Designing a nanobody for a greasy helix edged with polar groups

How does a small protein hold a surface that is greasy in the middle and polar around the edges? Oily side chains want oily partners and a snug fit, while charged and polar groups want a partner of their own and lose out if they are buried without one. A nanobody meets this problem with three flexible loops, CDR1, CDR2 and CDR3. The target here is the U2A'/phosphoprotein 32 family A C-terminal domain-containing protein, possibly one domain of a longer chain. Structures and outcomes alike are computed predictions, not laboratory measurements.

Target sequence: MHLRGYKAPAIENFGSTHDQFDTVDLTDNEIRKLDGFPLLKRLKHIILTDNKIIRIAEDLTFQVPNLETLILSGNNFAELKDLDPLSLCKNLTFLTLAQCPVALKPNYRLYVVFRIPNVSLLMSVLVSYFFIK
Starting nanobody: QVQLVESGGGSAQPGGSLRLSCAVSGSIPDMNVMGWFRQAPGKQRELVARIASGLDETNYADSVKGRFTISRDNGWNTVYLQSNSLKPEDSAVYYCNVIDVLPETDGVEKYWGQGTQVTVSS

Computed backbone of the complex, before any changes:
Amino acid sequence: MHLRGYKAPAIENFGSTHDQFDTVDLTDNEIRKLDGFPLLKRLKHIILTDNKIIRIAEDLTFQVPNLETLILSGNNFAELKDLDPLSLCKNLTFLTLAQCPVALKPNYRLYVVFRIPNVSLLMSVLVSYFFIK
Amino acid sequence: QVQLVESGGGSAQPGGSLRLSCAVSGSIPDMNVMGWFRQAPGKQRELVARIASGLDETNYADSVKGRFTISRDNGWNTVYLQSNSLKPEDSAVYYCNVIDVLPETDGVEKYWGQGTQVTVSS
Repeated sequence: MHLRGYKAPAIENFGSTHDQFDTVDLTDNEIRKLDGFPLLKRLKHIILTDNKIIRIAEDLTFQVPNLETLILSGNNFAELKDLDPLSLCKNLTFLTLAQCPVALKPNYRLYVVFRIPNVSLLMSVLVSYFFIK
Repeated sequence: QVQLVESGGGSAQPGGSLRLSCAVSGSIPDMNVMGWFRQAPGKQRELVARIASGLDETNYADSVKGRFTISRDNGWNTVYLQSNSLKPEDSAVYYCNVIDVLPETDGVEKYWGQGTQVTVSS
């Protein structure tokens, strides 16, 4: 499901998203919070590249309980503690925060592995190559 | 080649204590997470406690908070689990785990010990 470039300020602005897709691409919007999904049990892969996100809903795991992949490259996360709600996402294995300010923090990779129990692949480079310059 | 050797398991009475140790041999990077998991018969392996190098932070399963304490030896590759106020539901095989955070790659390396049995009589 492709929802690129709508300049949407929030996820709920996309209205009635049916629970029939395993992947949503929200690249190049103006989303400020990872929040506002209806209950989407089939959704496993969320692409949020080049948004304005600084915060994650404490209850994200109830909105998207089967989340496996989260692409947050090119967002505005600045503090490691702001990633903490992801610790409740039991199936989250594939994550990137490349080109976010938080990825420059000391011990960033260690913090993510420590807080998010099932992460087995933490992308720091590959998304950047797709979106050079 | 990283190897993990658990020790300190055994039998205890309810309310008793055990101290588990995990000696990590081989070379690991400074960026790591050490911890303890446990698996009771017929159940999935579950997190008990974790400690990250350099963060001065620990994480515990709710079921062991206030009873178990994880620690590590500075300058040595050893992690401990002080297990107090033991209950029959703490009976399980306890596994040491080291997660090695590889710089400049997308992956992590996960290492497991052979396990040590903890049995708390009912």

Residues are numbered sequentially along each chain. The target's site runs from about N107 to S124. A helix offers the greasy L110, Y111, V113 and F114 beside the charged R109, and the loops around it add N107, S120, L122 and S124. Each design below alters the best design so far, and a mutation is kept only if the prediction improves.

Begin with L to G at position 55 of the binder, in CDR2. The model has no trustworthy placement for the starting nanobody, so L55 has no known partner on the target. Is this mutation favourable or unfavourable for binding?

Result: Unfavourable, by prediction. The new design has no reliable placement either, so contacts cannot explain the drop. Glycine does remove a greasy side chain, but whether that matters here is unknown. The starting design stands.

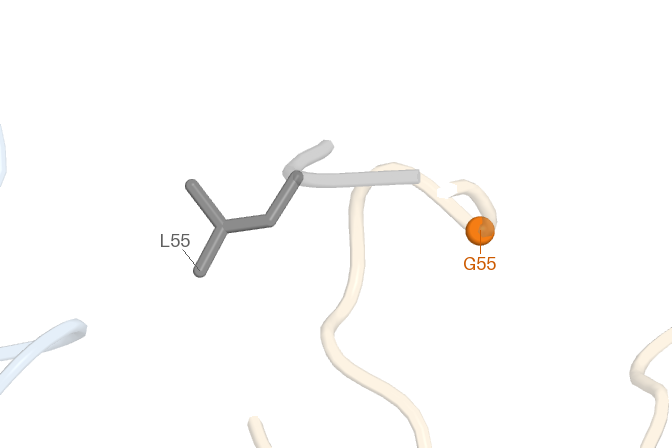
L55G in close-up, old side chain gray and new one orange, with the old binder laid onto the new pose and no target residue (blue) close enough to be drawn. The close-ups each come from a single predicted structure, whose polar contacts are dashed; the text goes by what most predictions agree on, which may be fewer bonds.

Next come four mutations together: V to T at position 33 in CDR1, R to L at 50 and L to Y at 55 in CDR2, and D to T at 106 in CDR3. The old residues still have no dependable contacts to report. Briefly, what does the set do to binding?

Result: It is predicted to impair it. The placement remains uncertain, and four simultaneous changes cannot be told apart. None is kept.

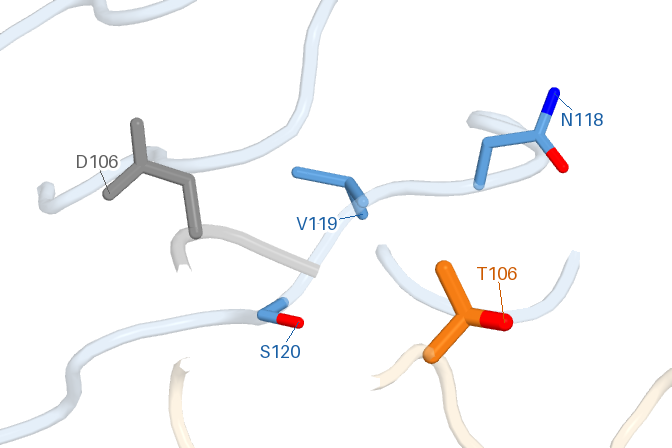
D106T in close-up, the old binder laid onto the new pose, with target residues N118, V119 and S120.

Now try M to E at position 31 in CDR1, with R to K at 50, I to V at 51 and E to L at 57 in CDR2. Again, the old contacts are unknown. How does this design bind compared with the best design so far?

Result: It is predicted to bind more tightly, and all four mutations are carried forward. A usable placement now appears. The side chain of K50 hydrogen-bonds to the backbone of the target's F114 and lies against that residue, L57 rests on Y111 and F114, and E31 and V51 make only slight contacts. A likely contribution is the swap of a charged side chain for a greasy one beside two aromatic rings, though the four are not separated.

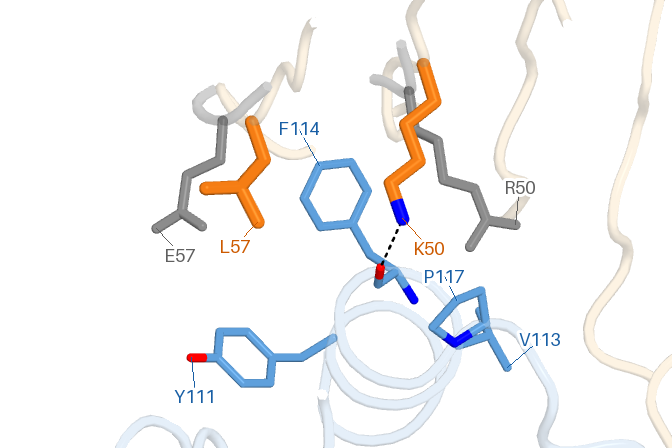
R50K and E57L in close-up, with target residues Y111, V113, F114 and P117.

Consider G to N at position 54 in CDR2 together with E to K at 109 in CDR3. Neither old residue holds a lasting contact with the target. If we introduce both, should we expect the binder to improve?

Result: Yes, improvement is predicted, and both are carried forward. N54 now sits against the target's L110, while K109 still finds no stable partner. Asparagine has a side chain to offer where glycine has none, which may help, but the pair was not split.

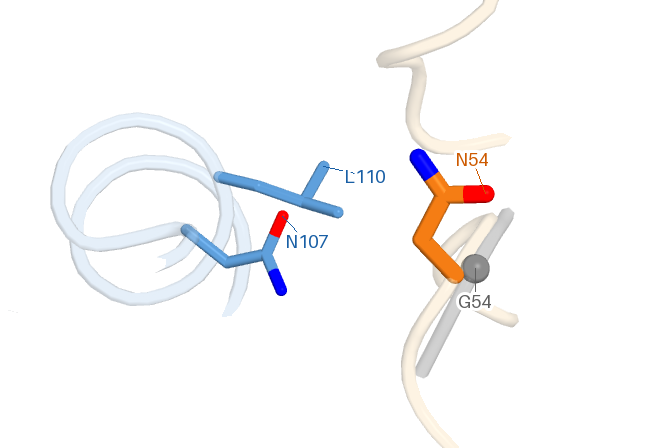
G54N in close-up, with target residues N107 and L110.

Return to position 55 with L to Y, alongside T to I at 105 in CDR3. L55 now leans on the target's N107, L110 and Y111; T105 touches nothing consistently. Does the binder become less sticky toward the target?

Result: No, it is predicted to be about equally sticky. Neither Y55 nor I105 settles on a target residue. The contacts do not show why losing those of L55 costs so little. Neither mutation is kept.

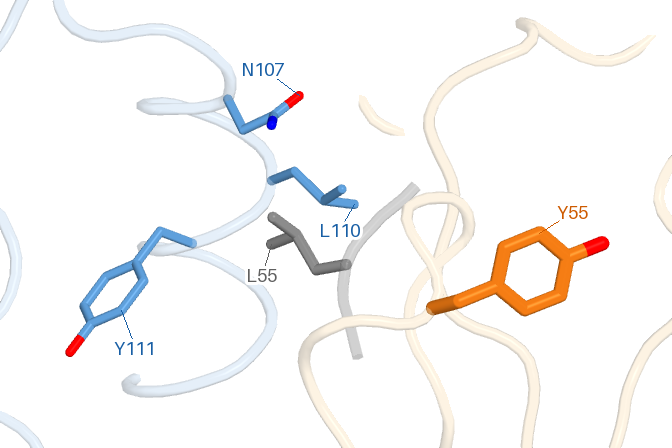
L55Y in close-up, with target residues N107, L110 and Y111.

Take a single mutation, A to I at position 52 in CDR2. A52 nestles against the target's L110 and F114. Is the larger side chain favourable or unfavourable?

Result: Unfavourable, the model predicts. I52 still meets L110 and F114, but L55 and V101 of the binder both lose their contact with L110. The likely reason is size: a bulkier side chain may push its neighbours away. A52 stays.

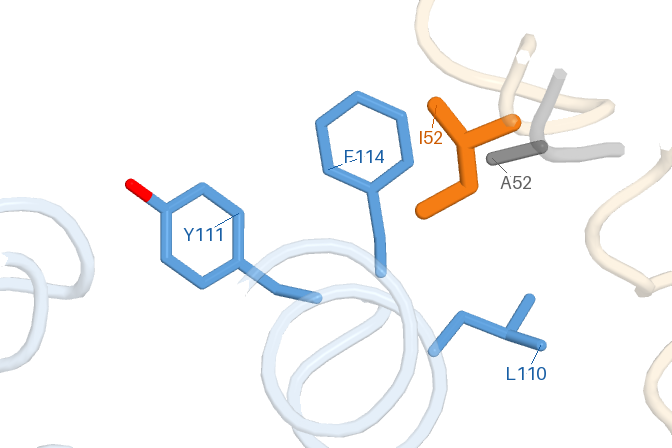
A52I in close-up, with target residues L110, Y111 and F114.

Two CDR2 mutations follow: K to Y at position 50 and N to L at 54. K50 has its side-chain hydrogen bond to the F114 backbone and its contact with F114 itself, and N54 touches L110. Briefly, what happens to binding?

Result: It is predicted to be greatly impaired, and the trustworthy placement is lost. Tyrosine lacks lysine's flexible, positively charged chain, which may be part of the reason, but the share owed to N54L is unknown. K50 and N54 remain.

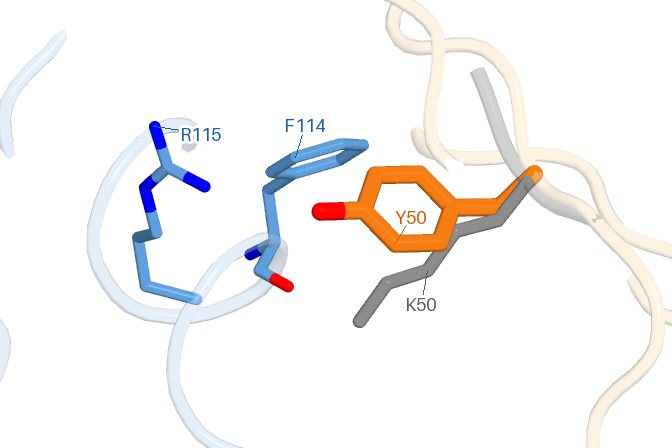
K50Y in close-up, the variant laid onto the earlier design's pose, with target residues F114 and R115.

Position 52 comes up again, this time with A to S. A52 still lies against L110 and F114. How does the serine design bind compared with the best design so far?

Result: It is predicted to bind more tightly, and S52 is carried forward. Serine keeps both contacts. Elsewhere, E31 gains a hydrogen bond to the target's N107 and N54 reaches N107 too, while L55 gives up L110. Serine is nearly as small as alanine, so it probably fits without crowding.

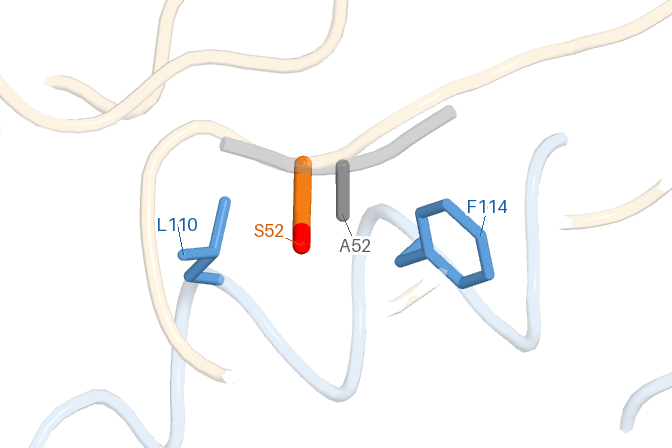
A52S in close-up, with target residues L110 and F114.

In CDR1, change V to I at position 33. V33 touches the target's F114. Should we expect the binder to improve?

Result: Yes, improvement is predicted, and I33 is carried forward. It now reaches L110, V113 and F114. E31 also meets L110, and D106 forms a salt bridge with R109. Some contacts go in exchange: I99 with V113, V108 with S120, and the T105 backbone's hydrogen bond to R109. The likely gain is extra greasy surface against greasy neighbours.

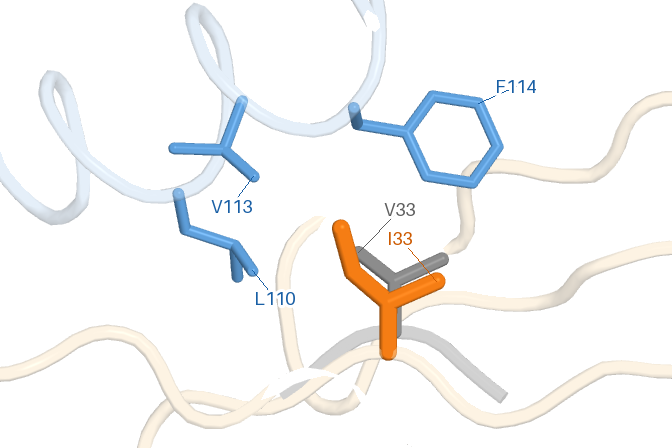
V33I in close-up, with target residues L110, V113 and F114.

Four mutations arrive together: I to V at position 33, L to I at 57, T to D at 58 and D to M at 106. I33 covers L110, V113 and F114; L57 covers Y111 and F114; T58 only grazes F114. D106 has its salt bridge with R109, a backbone-to-backbone hydrogen bond with L122, a hydrogen bond to S124 and contact with L122. Does the binder become less sticky?

Result: Yes, far less sticky, by prediction. V33 and I57 now meet only F114, D58 still just grazes it, and M106 holds nothing. E31 and N54 also lose their contacts with the target. Uncharged methionine cannot form a salt bridge with R109, a plausible part of the loss, and V33 reverses a change that helped on its own. The other shares are unknown, and none of the four is kept.

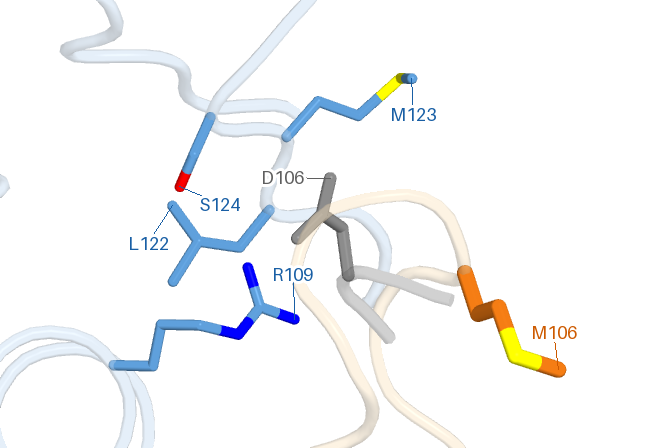
D106M in close-up, with target residues R109, L122, M123 and S124.

Now pair S to F at position 53 with L to D at 57, both in CDR2. S53 makes slight contact with L110, and L57 lies on Y111 and F114. Is the pair favourable or unfavourable?

Result: Strongly unfavourable, as predicted. F53 finds no steady partner. D57 keeps F114, loses Y111 and gains a salt bridge with the target's R115, while E31 loses both N107 and L110. A charged side chain suits an aromatic patch poorly, and the new salt bridge apparently does not make up for it. Both mutations are dropped.

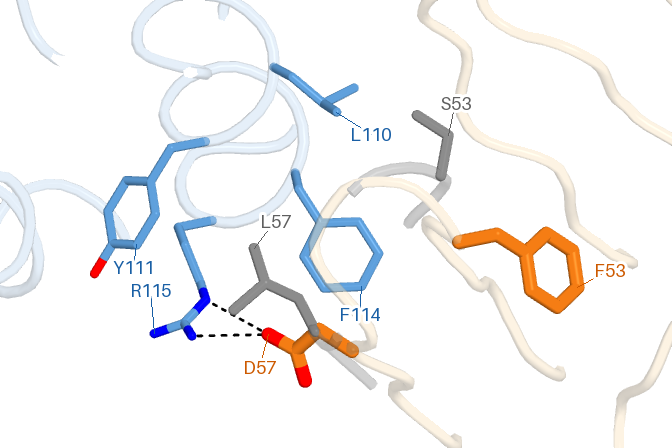
L57D and S53F in close-up, with target residues L110, Y111, F114 and R115.

Stay in CDR2 with S to D at position 52 and S to Y at 53. S52 touches L110 and F114; S53 makes its slight contact with L110. Briefly, what is the effect on binding?

Result: A large predicted impairment. D52 keeps F114 but loses L110, and Y53 settles nowhere. E31's hydrogen bond to N107 disappears, as does N54's contact there. Placing a negative charge against greasy residues is a likely cost, though Y53 may share the blame. Both serines stay.

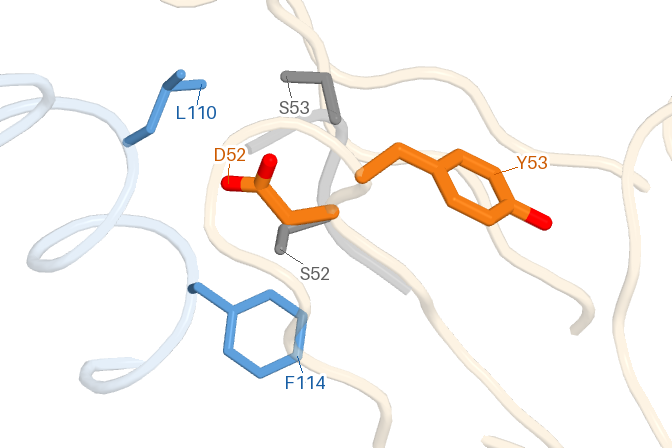
S52D and S53Y in close-up, with target residues L110 and F114.

In CDR3, combine L to I at position 102 with D to N at 106. The backbone of L102 hydrogen-bonds to R109, and D106 has its salt bridge with R109 and its bonds to L122 and S124. How does this design bind compared with the best design so far?

Result: Just about as well, according to the prediction. I102 keeps the backbone bond. N106 loses the salt bridge, as a neutral side chain must, but keeps its hydrogen bonds to L122 and S124, adds one to the S124 backbone and touches M123. These polar contacts may offset the lost charge pairing. With no clear gain, L102 and D106 stay.

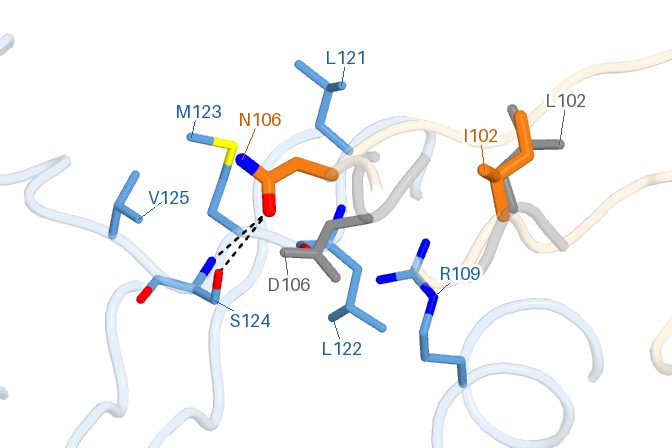
D106N and L102I in close-up, with target residues R109, L121, L122, M123, S124 and V125.

A single mutation next: L to F at position 57. L57 lies on Y111 and F114. Should we expect the binder to improve?

Result: No, a decline is predicted. F57 touches the same two residues, but E31 loses its hydrogen bond to N107 and its contact with L110, and N54 loses N107. The larger ring may disturb the neighbouring contacts. L57 stays.

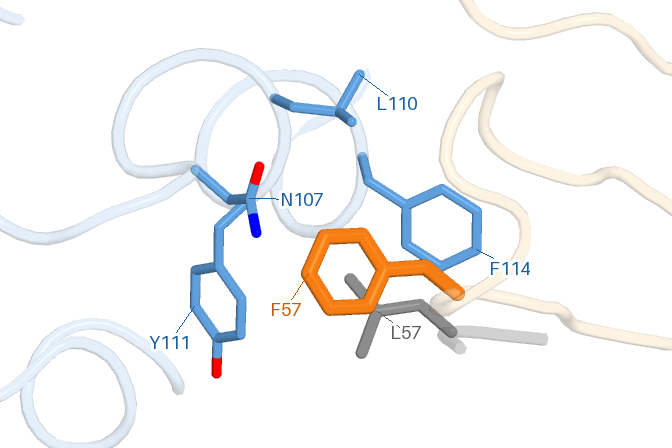
L57F in close-up, with target residues N107, L110, Y111 and F114.

Finally, four mutations restore starting residues: E to M at position 31, K to R at 50, V to I at 51 and K to E at 109. E31 hydrogen-bonds to N107 and touches L110, K50 bonds to the F114 backbone and lies on F114, V51 grazes F114, and K109 has no steady contact. Does the binder become less sticky?

Result: Yes, far less sticky, the model predicts. R50 and I51 keep the old contacts and E109 still has none, but M31 merely rests on N107, and D106 loses its salt bridge with R109. Methionine cannot replace glutamate's charged, hydrogen-bonding group, which may explain part of the drop. The four are not separated, and none is kept.

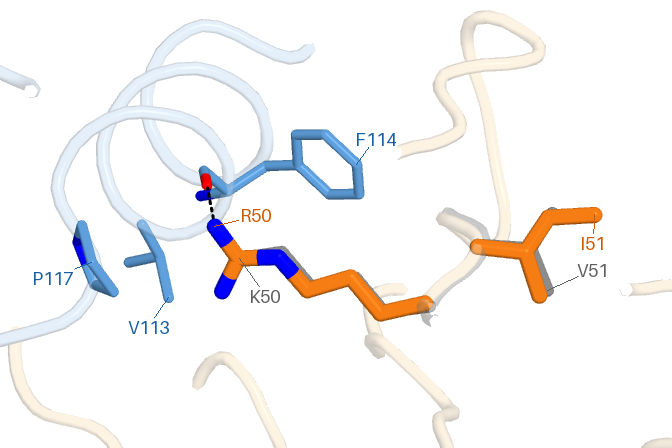
K50R and V51I in close-up, with target residues V113, F114 and P117.

The best design overall is therefore the one reached with V33I. It carries M31E, V33I, R50K, I51V, A52S, G54N, E57L and E109K. It is predicted to bind far better than the starting nanobody, with moderate confidence in its interface.

Final nanobody: QVQLVESGGGSAQPGGSLRLSCAVSGSIPDENIMGWFRQAPGKQRELVAKVSSNLDLTNYADSVKGRFTISRDNGWNTVYLQSNSLKPEDSAVYYCNVIDVLPETDGVKKYWGQGTQVTVSS

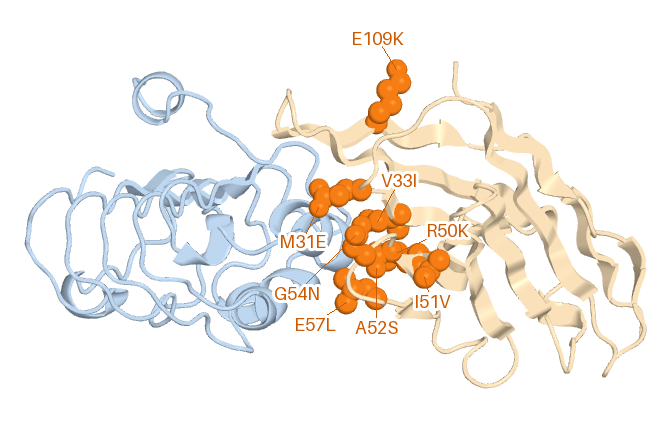
The whole final complex, target pale blue and binder pale orange, with the side chains that differ from the start shown as orange spheres.

What does this target want from a binder? The predictions favor a greasy centre with polar contacts around it. Facing L110, V113 and F114, position 33 does best with isoleucine, which beats valine in a direct comparison. Position 57 wants a greasy side chain of leucine's size: phenylalanine alone is worse, and aspartate and isoleucine both appear in much weaker sets. Position 52 wants something small, with serine ahead of alanine and alanine ahead of isoleucine.

Around that centre, polar groups seem to earn their place. Glutamate at 31 can bond to N107, lysine at 50 to the F114 backbone, and asparagine at 54 can touch N107 and L110, though these three were only tested alongside other changes. At 106, aspartate pairs with R109 and bonds to S124; asparagine seems to serve about equally well, while methionine appears in a much weaker set. Position 55 looks more forgiving, at least of tyrosine.

The things to avoid are bulk at 52, a negative charge against the greasy patch at 52 or 57, and, more tentatively, a large aromatic at 53, since both designs that had one fell far behind but also carried a second mutation. When judging a new mutation, check its neighbours too: several weaker designs kept the contacts at the mutated position and lost them elsewhere.